Designing a nanobody against a Xenorhabdus Sel1 repeat protein

The target was a Sel1 repeat family protein from Xenorhabdus, possibly a single domain of it: MDEKTHIEILHALANSGHIGAQYELGTMYAEGKGVKQDYIKAKDWYEKAALQGDIDSQASLGFMYYNAEGIPQDYIKAKEWFEKAAAQGSAASQAFLGIMYYVLCIM

The starting nanobody, numbered sequentially along its chain, was: QVQLQESGGGLVQAGGSLRLSCAASGNFRSYSLMGWYRQAPGKEREFVAAIYLAVITYYADSVKGRFTISRDNAKNTVYLQMNSLKPEDTAVYYCASGSLRYWGQGTQVTVSS

Structure prediction before any mutation:
């Protein structure tokens, strides 16, 4: 299986700042596809893409903090990332924000 | 969710040409790495070519100068133009998404000597 070449290409593209490759690497690490699953690396790659405006990466970070996916739960960070994705039209992020306003307002 | 479907395989004589297509449907991202892989009987699946943003291309050494990968983002389709085919190119060719999450079912290419 020559998944190594594919993954090496993604790392080179992601290290060069390509948003799509950063998002794809984040997903591969989150799911353990072709690499050993690593939620910390997934978060780090998603952050790079999200800071460049990638909607799917912003929503993924929101979800990771909301569900504590291999990282400590952090509703403040989840809300912040969902707000960025929702501002760009993420319907899933808008739905989660609705839930979180209800829960966070109780706090 | 992405669905990938290969087409364009067949039987061809050595020195001939074939063009493979990989049609993508669903939530396909134009900002993605797309790749072609192949698996000959009794061998491990191996990398053939990849393309990012329709302009950045990669090739295995065994196919450089003979194969050309291209991408039409308006049609969500990736192509593999295979020229100067050799019997060693005989394999099932698979299209794969950038995260390797989605794979096509494969298309058979057979090169007779």
């Amino acid at each position: 299986m020559d998944e190594k070449t594919h993954i090496e290409i993604l790392h080179a593209l992601a290290n060069s700042g390509h948003i799509g490759a950063q998002y794809e690497l984040g997903t591969m690490y989150a799911e353990g596809k072709g690499v050993k699953q690593d939620y910390i690396k997934a978060k780090d790659w998603y952050e790079k893409a999200a800071l460049q405006g990638d909607i799917d990466s912003q929503a993924s970070l929101g979800f990771m903090y909301y569900n504590a996916e291999g990282i400590p739960q952090d509703y403040i960070k989840a809300k912040e990332w969902f707000e960025k994705a929702a501002a760009q039209g993420s319907a899933a992020s808008q739905a989660f924000l609705g839930i979180m306003y209800y829960v966070l307002c109780i706090m | 969710q992405v669905q990938l479907q290969e087409s364009g395989g067949g039987l061809v004589q050595a020195g001939g040409s074939l063009r493979l297509s990989c049609a993508a449907s669903g939530n396909f991202r134009s900002y993605s790495l797309m790749g072609w892989y192949r698996q000959a009987p009794g061998k491990e699946r191996e990398f053939v070519a990849a393309i990012y943003l329709a302009v950045i291309t990669y090739y295995a050494d065994s196919v450089k100068g003979r194969f050309t990968i291209s991408r039409d983002n308006a049609k969500n389709t990736v192509y593999l133009q295979m020229n100067s085919l050799k019997p060693e190119d005989t394999a099932v060719y698979y299209c794969a998404s950038g995260s390797l999450r989605y794979w096509g079912q494969g298309t058979q290419v057979t090169v007779s000597s």

Everything said here about structure and binding comes from computational prediction, with nothing measured.

The first mutant, R29K+Y31F+G98S, gave a large predicted loss. In the starting nanobody, R29 of CDR1 lay against target Y23 and formed salt bridges with target D54 and D56. Y31 only grazed the target, and G98 of CDR3 hydrogen-bonded through its backbone to target H6. Lysine keeps arginine's charge but lacks its broad, flat tip, and serine needs more room than glycine. Either could have mattered, but the mutant had no reliable pose to inspect.

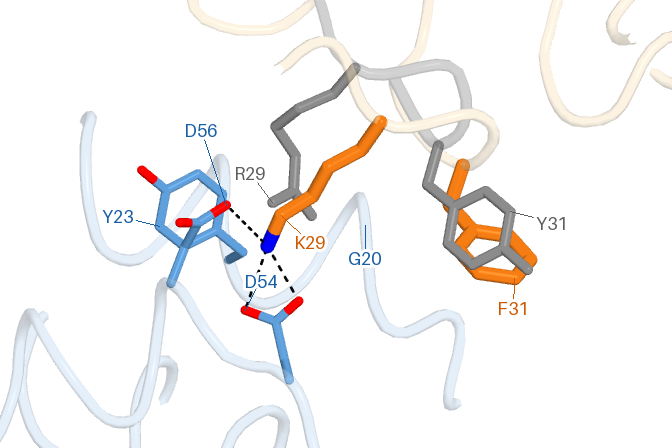
R29K and Y31F near target G20, Y23, D54 and D56, with old side chains in gray, new ones in orange and target residues in blue. Here and below, any dashes link polar atoms that lie close in one sampled model; some don't hold up in repeat predictions, and the text doesn't count them.

L53G+S99T was predicted to bind better than the start and became the best design so far. In CDR3, S99 had rested on target T27, whereas threonine, larger by a methyl group, also reached target E24. In CDR2, glycine gave up the faint contact of L53 with target H18, and neighboring Y52 gained packing on target A21. A closer fit in either loop could explain the gain.

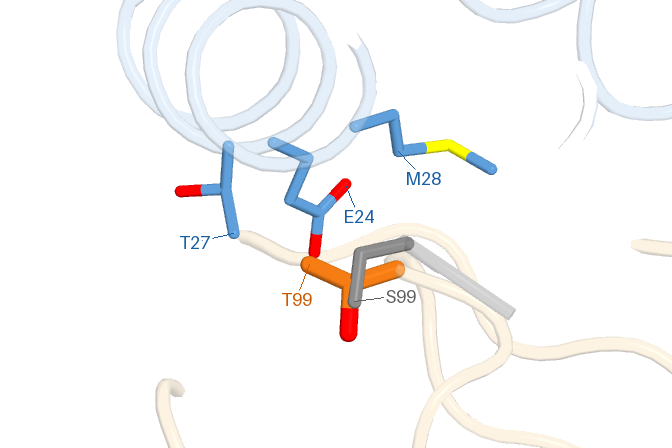
S99T with target E24, T27 and M28.

V55S+R101K left predicted binding essentially unchanged and was not kept. Position 55 in CDR2 had no lasting contact as valine or serine. In CDR3, lysine preserved the salt bridge from R101 to target E31, suggesting that either positive side chain could serve.

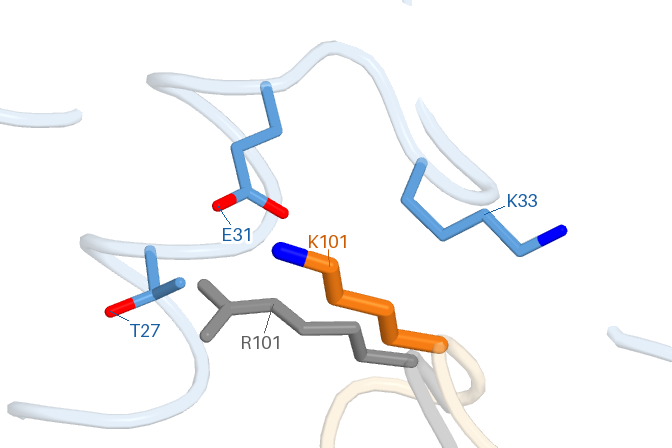
R101K with target T27, E31 and K33.

F28I+Y31D+A54V was favored by the calculation, and all three replacements were carried forward. In CDR1, Y31 had only brushed target G20, but the shorter aspartate packed against it and hydrogen-bonded to its backbone. Glycine leaves the backbone accessible, which may suit a small polar partner. Binder Y52 also gained a hydrogen bond to the backbone of target A21, and T99 reached target M28. Binder positions 28 and 54 made no steady contact before or after, though indirect contributions remained possible.

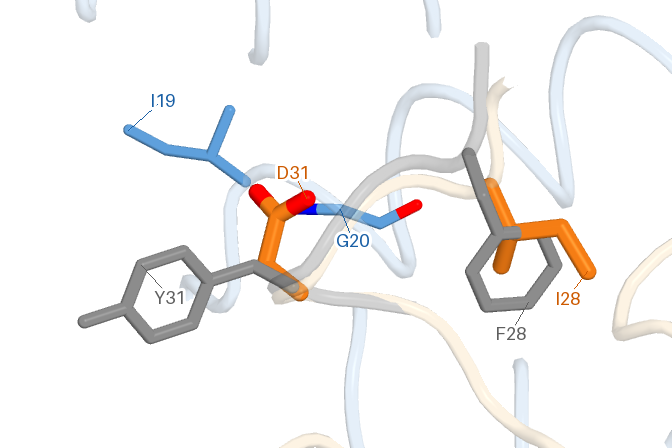
Y31D and F28I, shown with target I19 and G20.

With I56F+T99I came a large predicted loss against the best design so far. In CDR2, I56 had packed on target L13, and the bulkier phenylalanine lay against target H18 instead. Isoleucine at binder position 99 still touched target E24, T27 and M28, but had no hydroxyl to offer this partly polar surface. Either the lost leucine contact or the greasier CDR3 residue may have been responsible.

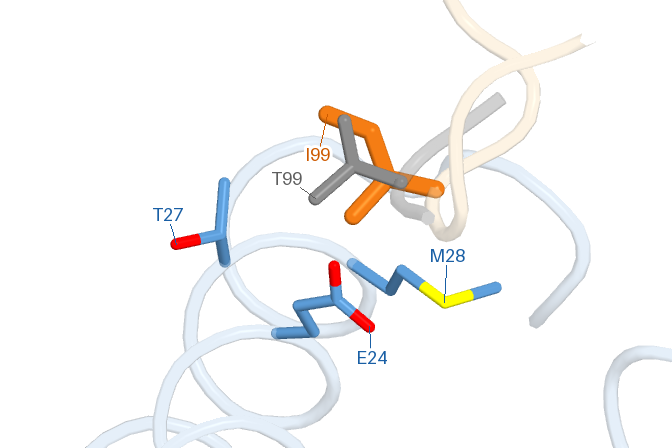
T99I with target E24, T27 and M28.

V55S+S97T produced a predicted gain and became the best design so far. Binder position 55 still made no steady contact, and position 97 in CDR3 only grazed target H6 as either residue. The one new feature, binder D31 lying close to the like charge of target D54, would not be expected to help, so the contacts did not explain the gain. V55S had already appeared in a neutral mutant, which pointed tentatively to S97T.

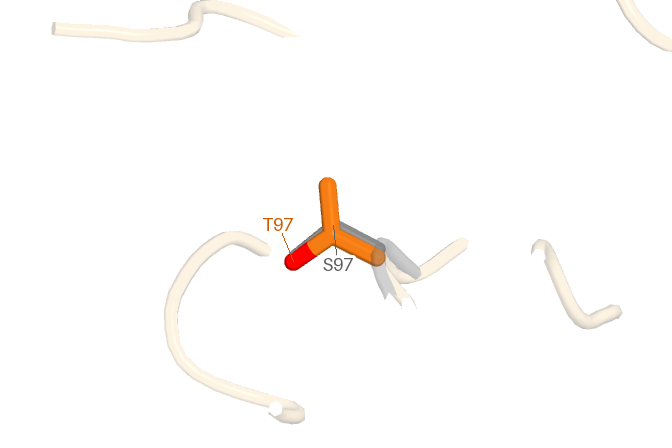
S97T, with no target residue near enough to be drawn.

Y58I+T97V was strongly disfavored by the calculation. The ring of Y58 in CDR2 had spanned target I9 and L13, hydrophobic residues one helical turn apart, while isoleucine reached only I9. Valine at binder position 97 lost the light touch on target H6. The framework loosened too, with Y37 no longer packing on target H6, nor R45 and W103 on target M1. Poorer coverage of the helix was a plausible cause, though losing the threonine hydroxyl may have contributed.

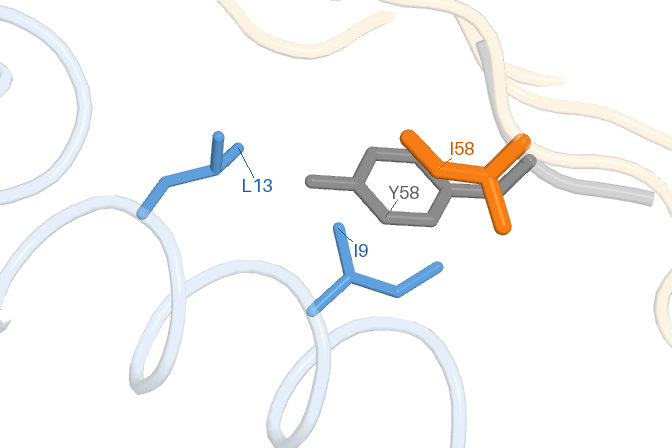
Y58I with target I9 and L13.

Y52V+Y58W was predicted to bind far worse. Binder Y52 had packed against target L13, H18, G20 and A21 and hydrogen-bonded to the backbone of G20 and A21. Valine, short and nonpolar, retained only the L13 contact, and binder D31 stopped packing on target G20. Tryptophan at binder position 58 still covered target I9 and L13, making position 52 the likelier source of the loss.

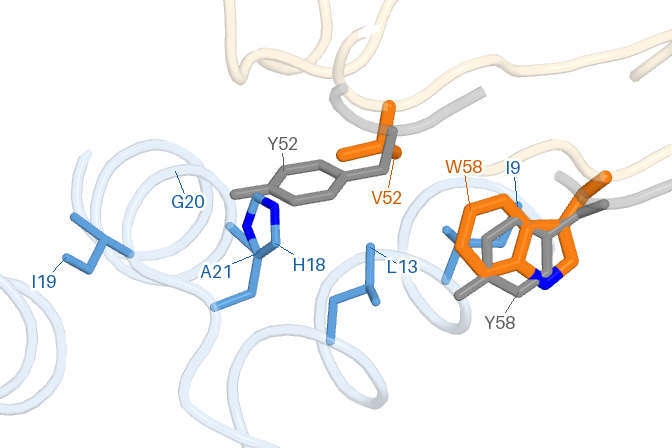
Y52V and Y58W with target I9, L13, H18, G20 and A21.

For Y52W+Y58M, the result was a large predicted loss. No dependable pose emerged, so only the old contacts could guide an explanation. Tryptophan at binder position 52 offered a larger ring but no hydroxyl for the backbone of target G20 and A21. Methionine at 58 put a flexible chain where a flat ring had covered target I9 and L13. Hydrophobic bulk alone did not seem sufficient for this pair.

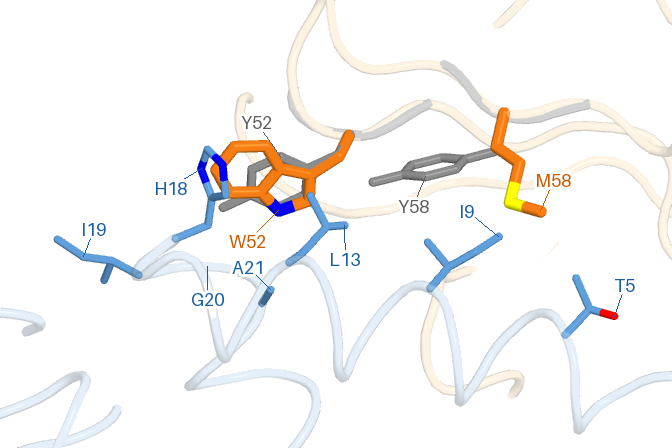
Y52W and Y58M laid onto the earlier design's pose, with target I9, L13, H18, G20 and A21.

The calculation strongly disfavored R29I+Y58V+L100E, and could not place it with confidence. Isoleucine could not reproduce the salt bridges from binder R29 to target D54 and D56, and valine was probably too short to span target I9 and L13. In CDR3, L100 had packed on target E3, H6 and M28, so glutamate risked repulsion from E3. Any of these could have been costly.

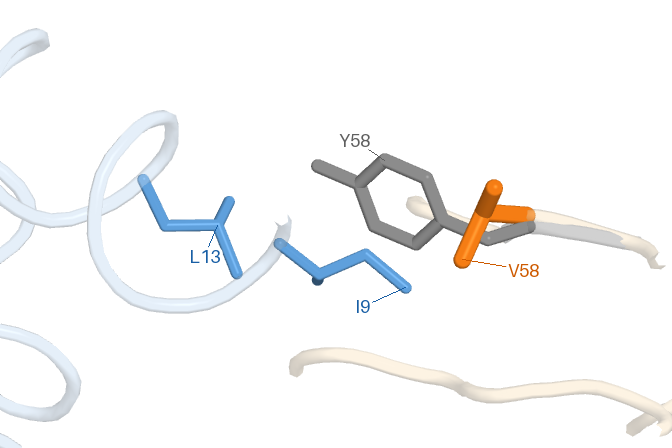
Y58V laid onto the earlier design's pose, with target I9 and L13.

R29N+S32Y+I56Y brought a large predicted loss and no trustworthy pose. Asparagine left binder position 29 without a positive charge for target D54 and D56. In CDR1, S32 had sat at the edge of target E24, where tyrosine might not fit, and another tyrosine displaced the compact I56 that had rested on target L13. Their separate effects could not be resolved.

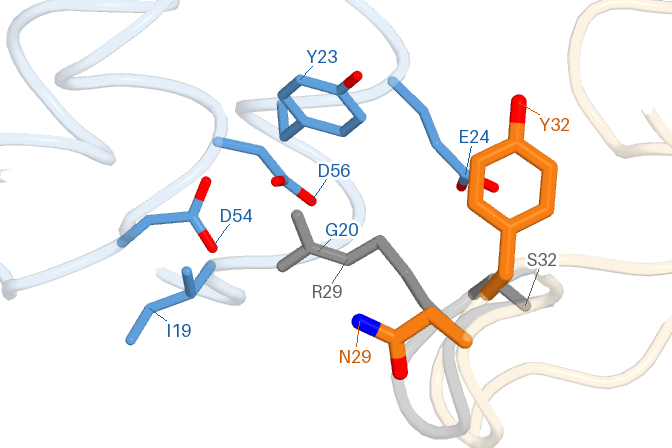
R29N and S32Y laid onto the earlier design's pose, with target G20, Y23, E24, D54 and D56.

The mutant G98P+T99Y+L100S was predicted to bind much worse. Proline packed on target H6 and E24, but the backbone hydrogen bond from G98 to H6 disappeared, consistent with proline's lack of an amide hydrogen. Tyrosine at binder position 99 kept only target M28, and serine at 100 merely brushed target E3. In the framework, Y37 and W103 gained contact with target D2, but Y37 stopped packing on target H6 and E44 lost its hydrogen bond to target M1. The reshaped CDR3 apparently fitted less well.

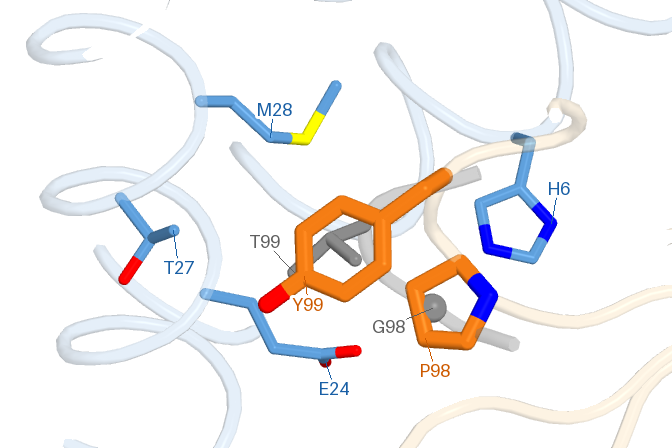
T99Y and G98P with target H6, E24, T27 and M28.

S32Y+Y52L led to a large predicted loss, with the binding position left uncertain. Leucine had neither the ring nor the hydroxyl with which binder Y52 had engaged the target from L13 to A21. Tyrosine at binder position 32 may have crowded target E24, but it had now twice accompanied the removal of important contacts, so its own effect remained unknown.

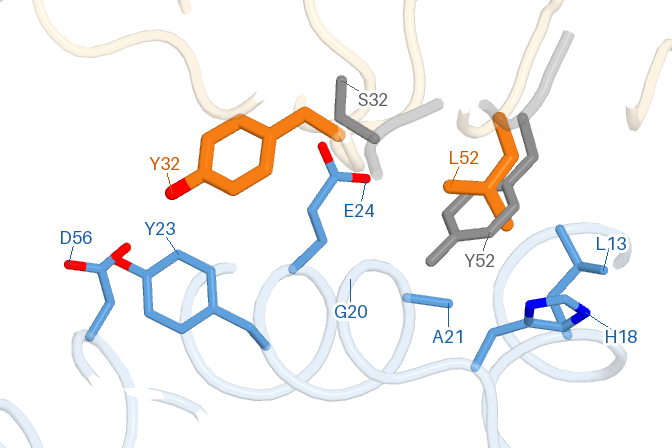
Y52L and S32Y with target L13, H18, G20, A21 and E24.

D31Y+T99S, which restored two starting residues, was heavily disfavored by the calculation. Binder Y31 again only skimmed target G20, without the hydrogen bond, and S99 kept target T27 but lost E24 and M28. Hydrogen bonds from binder Y52 to target A21 and from binder E44 to target M1 also vanished. This supported the value of D31 and T99 as a pair, despite the nearness of D31 to target D54, without separating their shares.

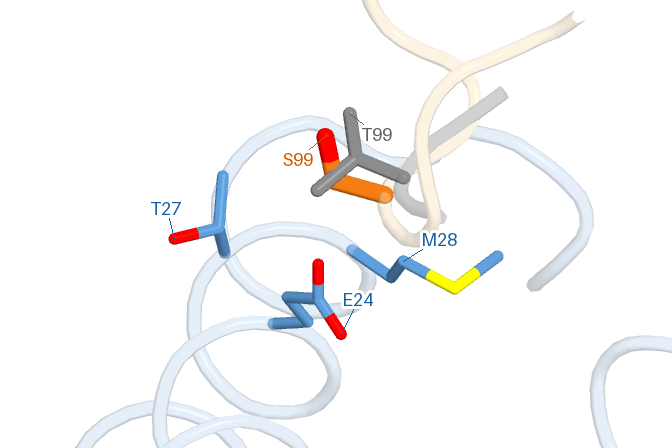
T99S with target E24, T27 and M28.

L33I+Y52F gave a large predicted loss. In CDR1, isoleucine preserved the packing of L33 on target H6, I9 and L10 and its backbone hydrogen bond to target E24. Phenylalanine at binder position 52 still touched target L13, H18 and A21, but lost the G20 contact and the hydrogen bonds to the target backbone. The missing hydroxyl was the clearest suspect. However, binder Y37 also stopped packing on target H6, so a subtle misfit of I33 could not be excluded.

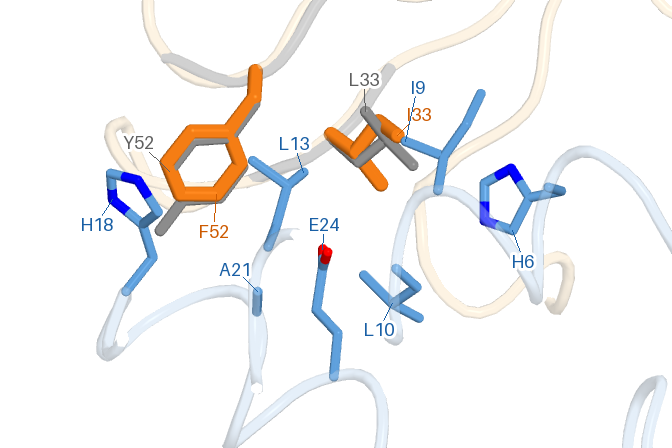
Y52F and L33I with target H6, I9, L10, L13, H18, A21 and E24.

L33N+T99F was predicted to bind far worse, and the nanobody shifted on the target. Asparagine at binder position 33 touched target H6 and hydrogen-bonded to E24, but abandoned the hydrophobic I9 and L10. Phenylalanine at 99 left target E24 and T27, kept M28, and met E3, H6, I7, K33 and G34. Binder Y52 now engaged target H6, while Y37 lost it. The new contacts evidently did not make up for the disrupted arrangement.

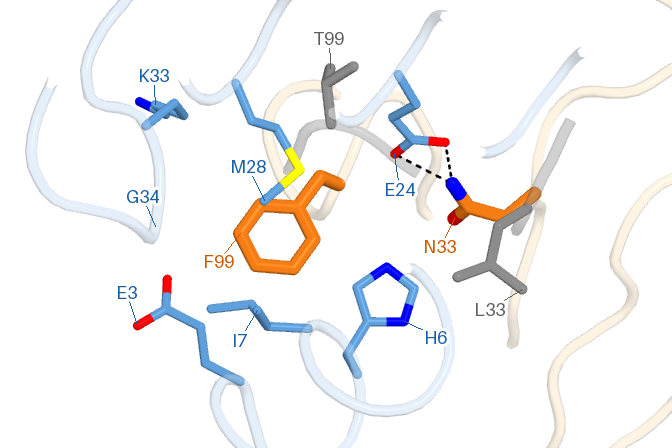
T99F and L33N with target E3, H6, I7, E24, M28, K33 and G34.

R29S+S32T+I56F was strongly disfavored by the calculation and yielded no reliable pose. Serine could not supply the charge that binder R29 had presented to target D54 and D56. Threonine added a little bulk beside target E24, and phenylalanine at binder position 56 had previously slipped off target L13. Every mutant lacking R29 had lost a dependable pose, which suggested an anchoring role, although each carried other replacements.

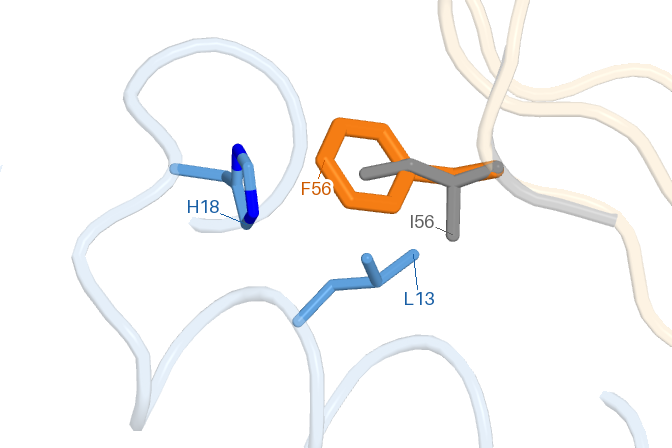
I56F laid onto the earlier design's pose, with target L13 and H18.

The best design overall carried F28I+Y31D+L53G+A54V+V55S+S97T+S99T. It was predicted to bind far better than the start, and its interface was modelled with confidence.

Its sequence was: QVQLQESGGGLVQAGGSLRLSCAASGNIRSDSLMGWYRQAPGKEREFVAAIYGVSITYYADSVKGRFTISRDNAKNTVYLQMNSLKPEDTAVYYCATGTLRYWGQGTQVTVSS

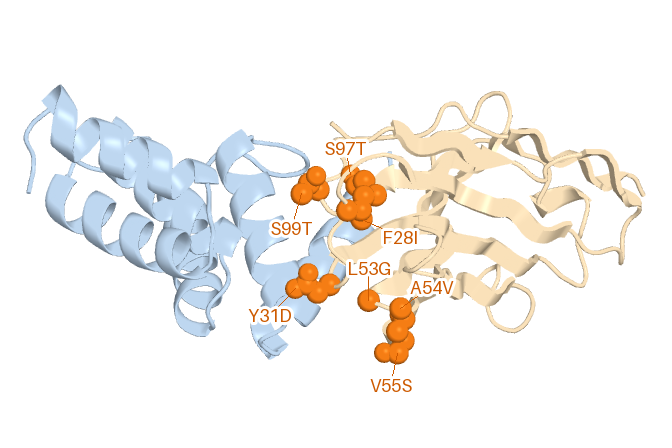
The whole final complex, with the target in pale blue, the binder in pale orange and side chains that differ from the start as orange spheres.

Taken together, the predictions favored hydrophobic cover for the target helix bearing I9, L10 and L13, supplied by leucine at binder position 33, isoleucine at 56 and tyrosine at 58. At target G20 and A21, they favored partners for the backbone: tyrosine at binder position 52 and aspartate at 31. Target D54 and D56 were matched by arginine at binder position 29, while target E31 accepted arginine or lysine at 101.

In CDR3, the favored pattern was glycine at 98 for target H6, threonine at 99 for target E24, T27 and M28, and leucine at 100 for target E3, H6 and M28, with threonine at 97 tentatively preferred. Framework residues Y37, E44, R45, F47 and W103, never replaced, held the target's N-terminal end.

The calculation disfavored mutants that replaced binder R29, Y52 or Y58, put rings at 56 or 99, or made 33 or 100 polar. Since replacements always came in groups, these were patterns rather than isolated effects. The predicted gains came from keeping the main contacts and adjusting the residues around them.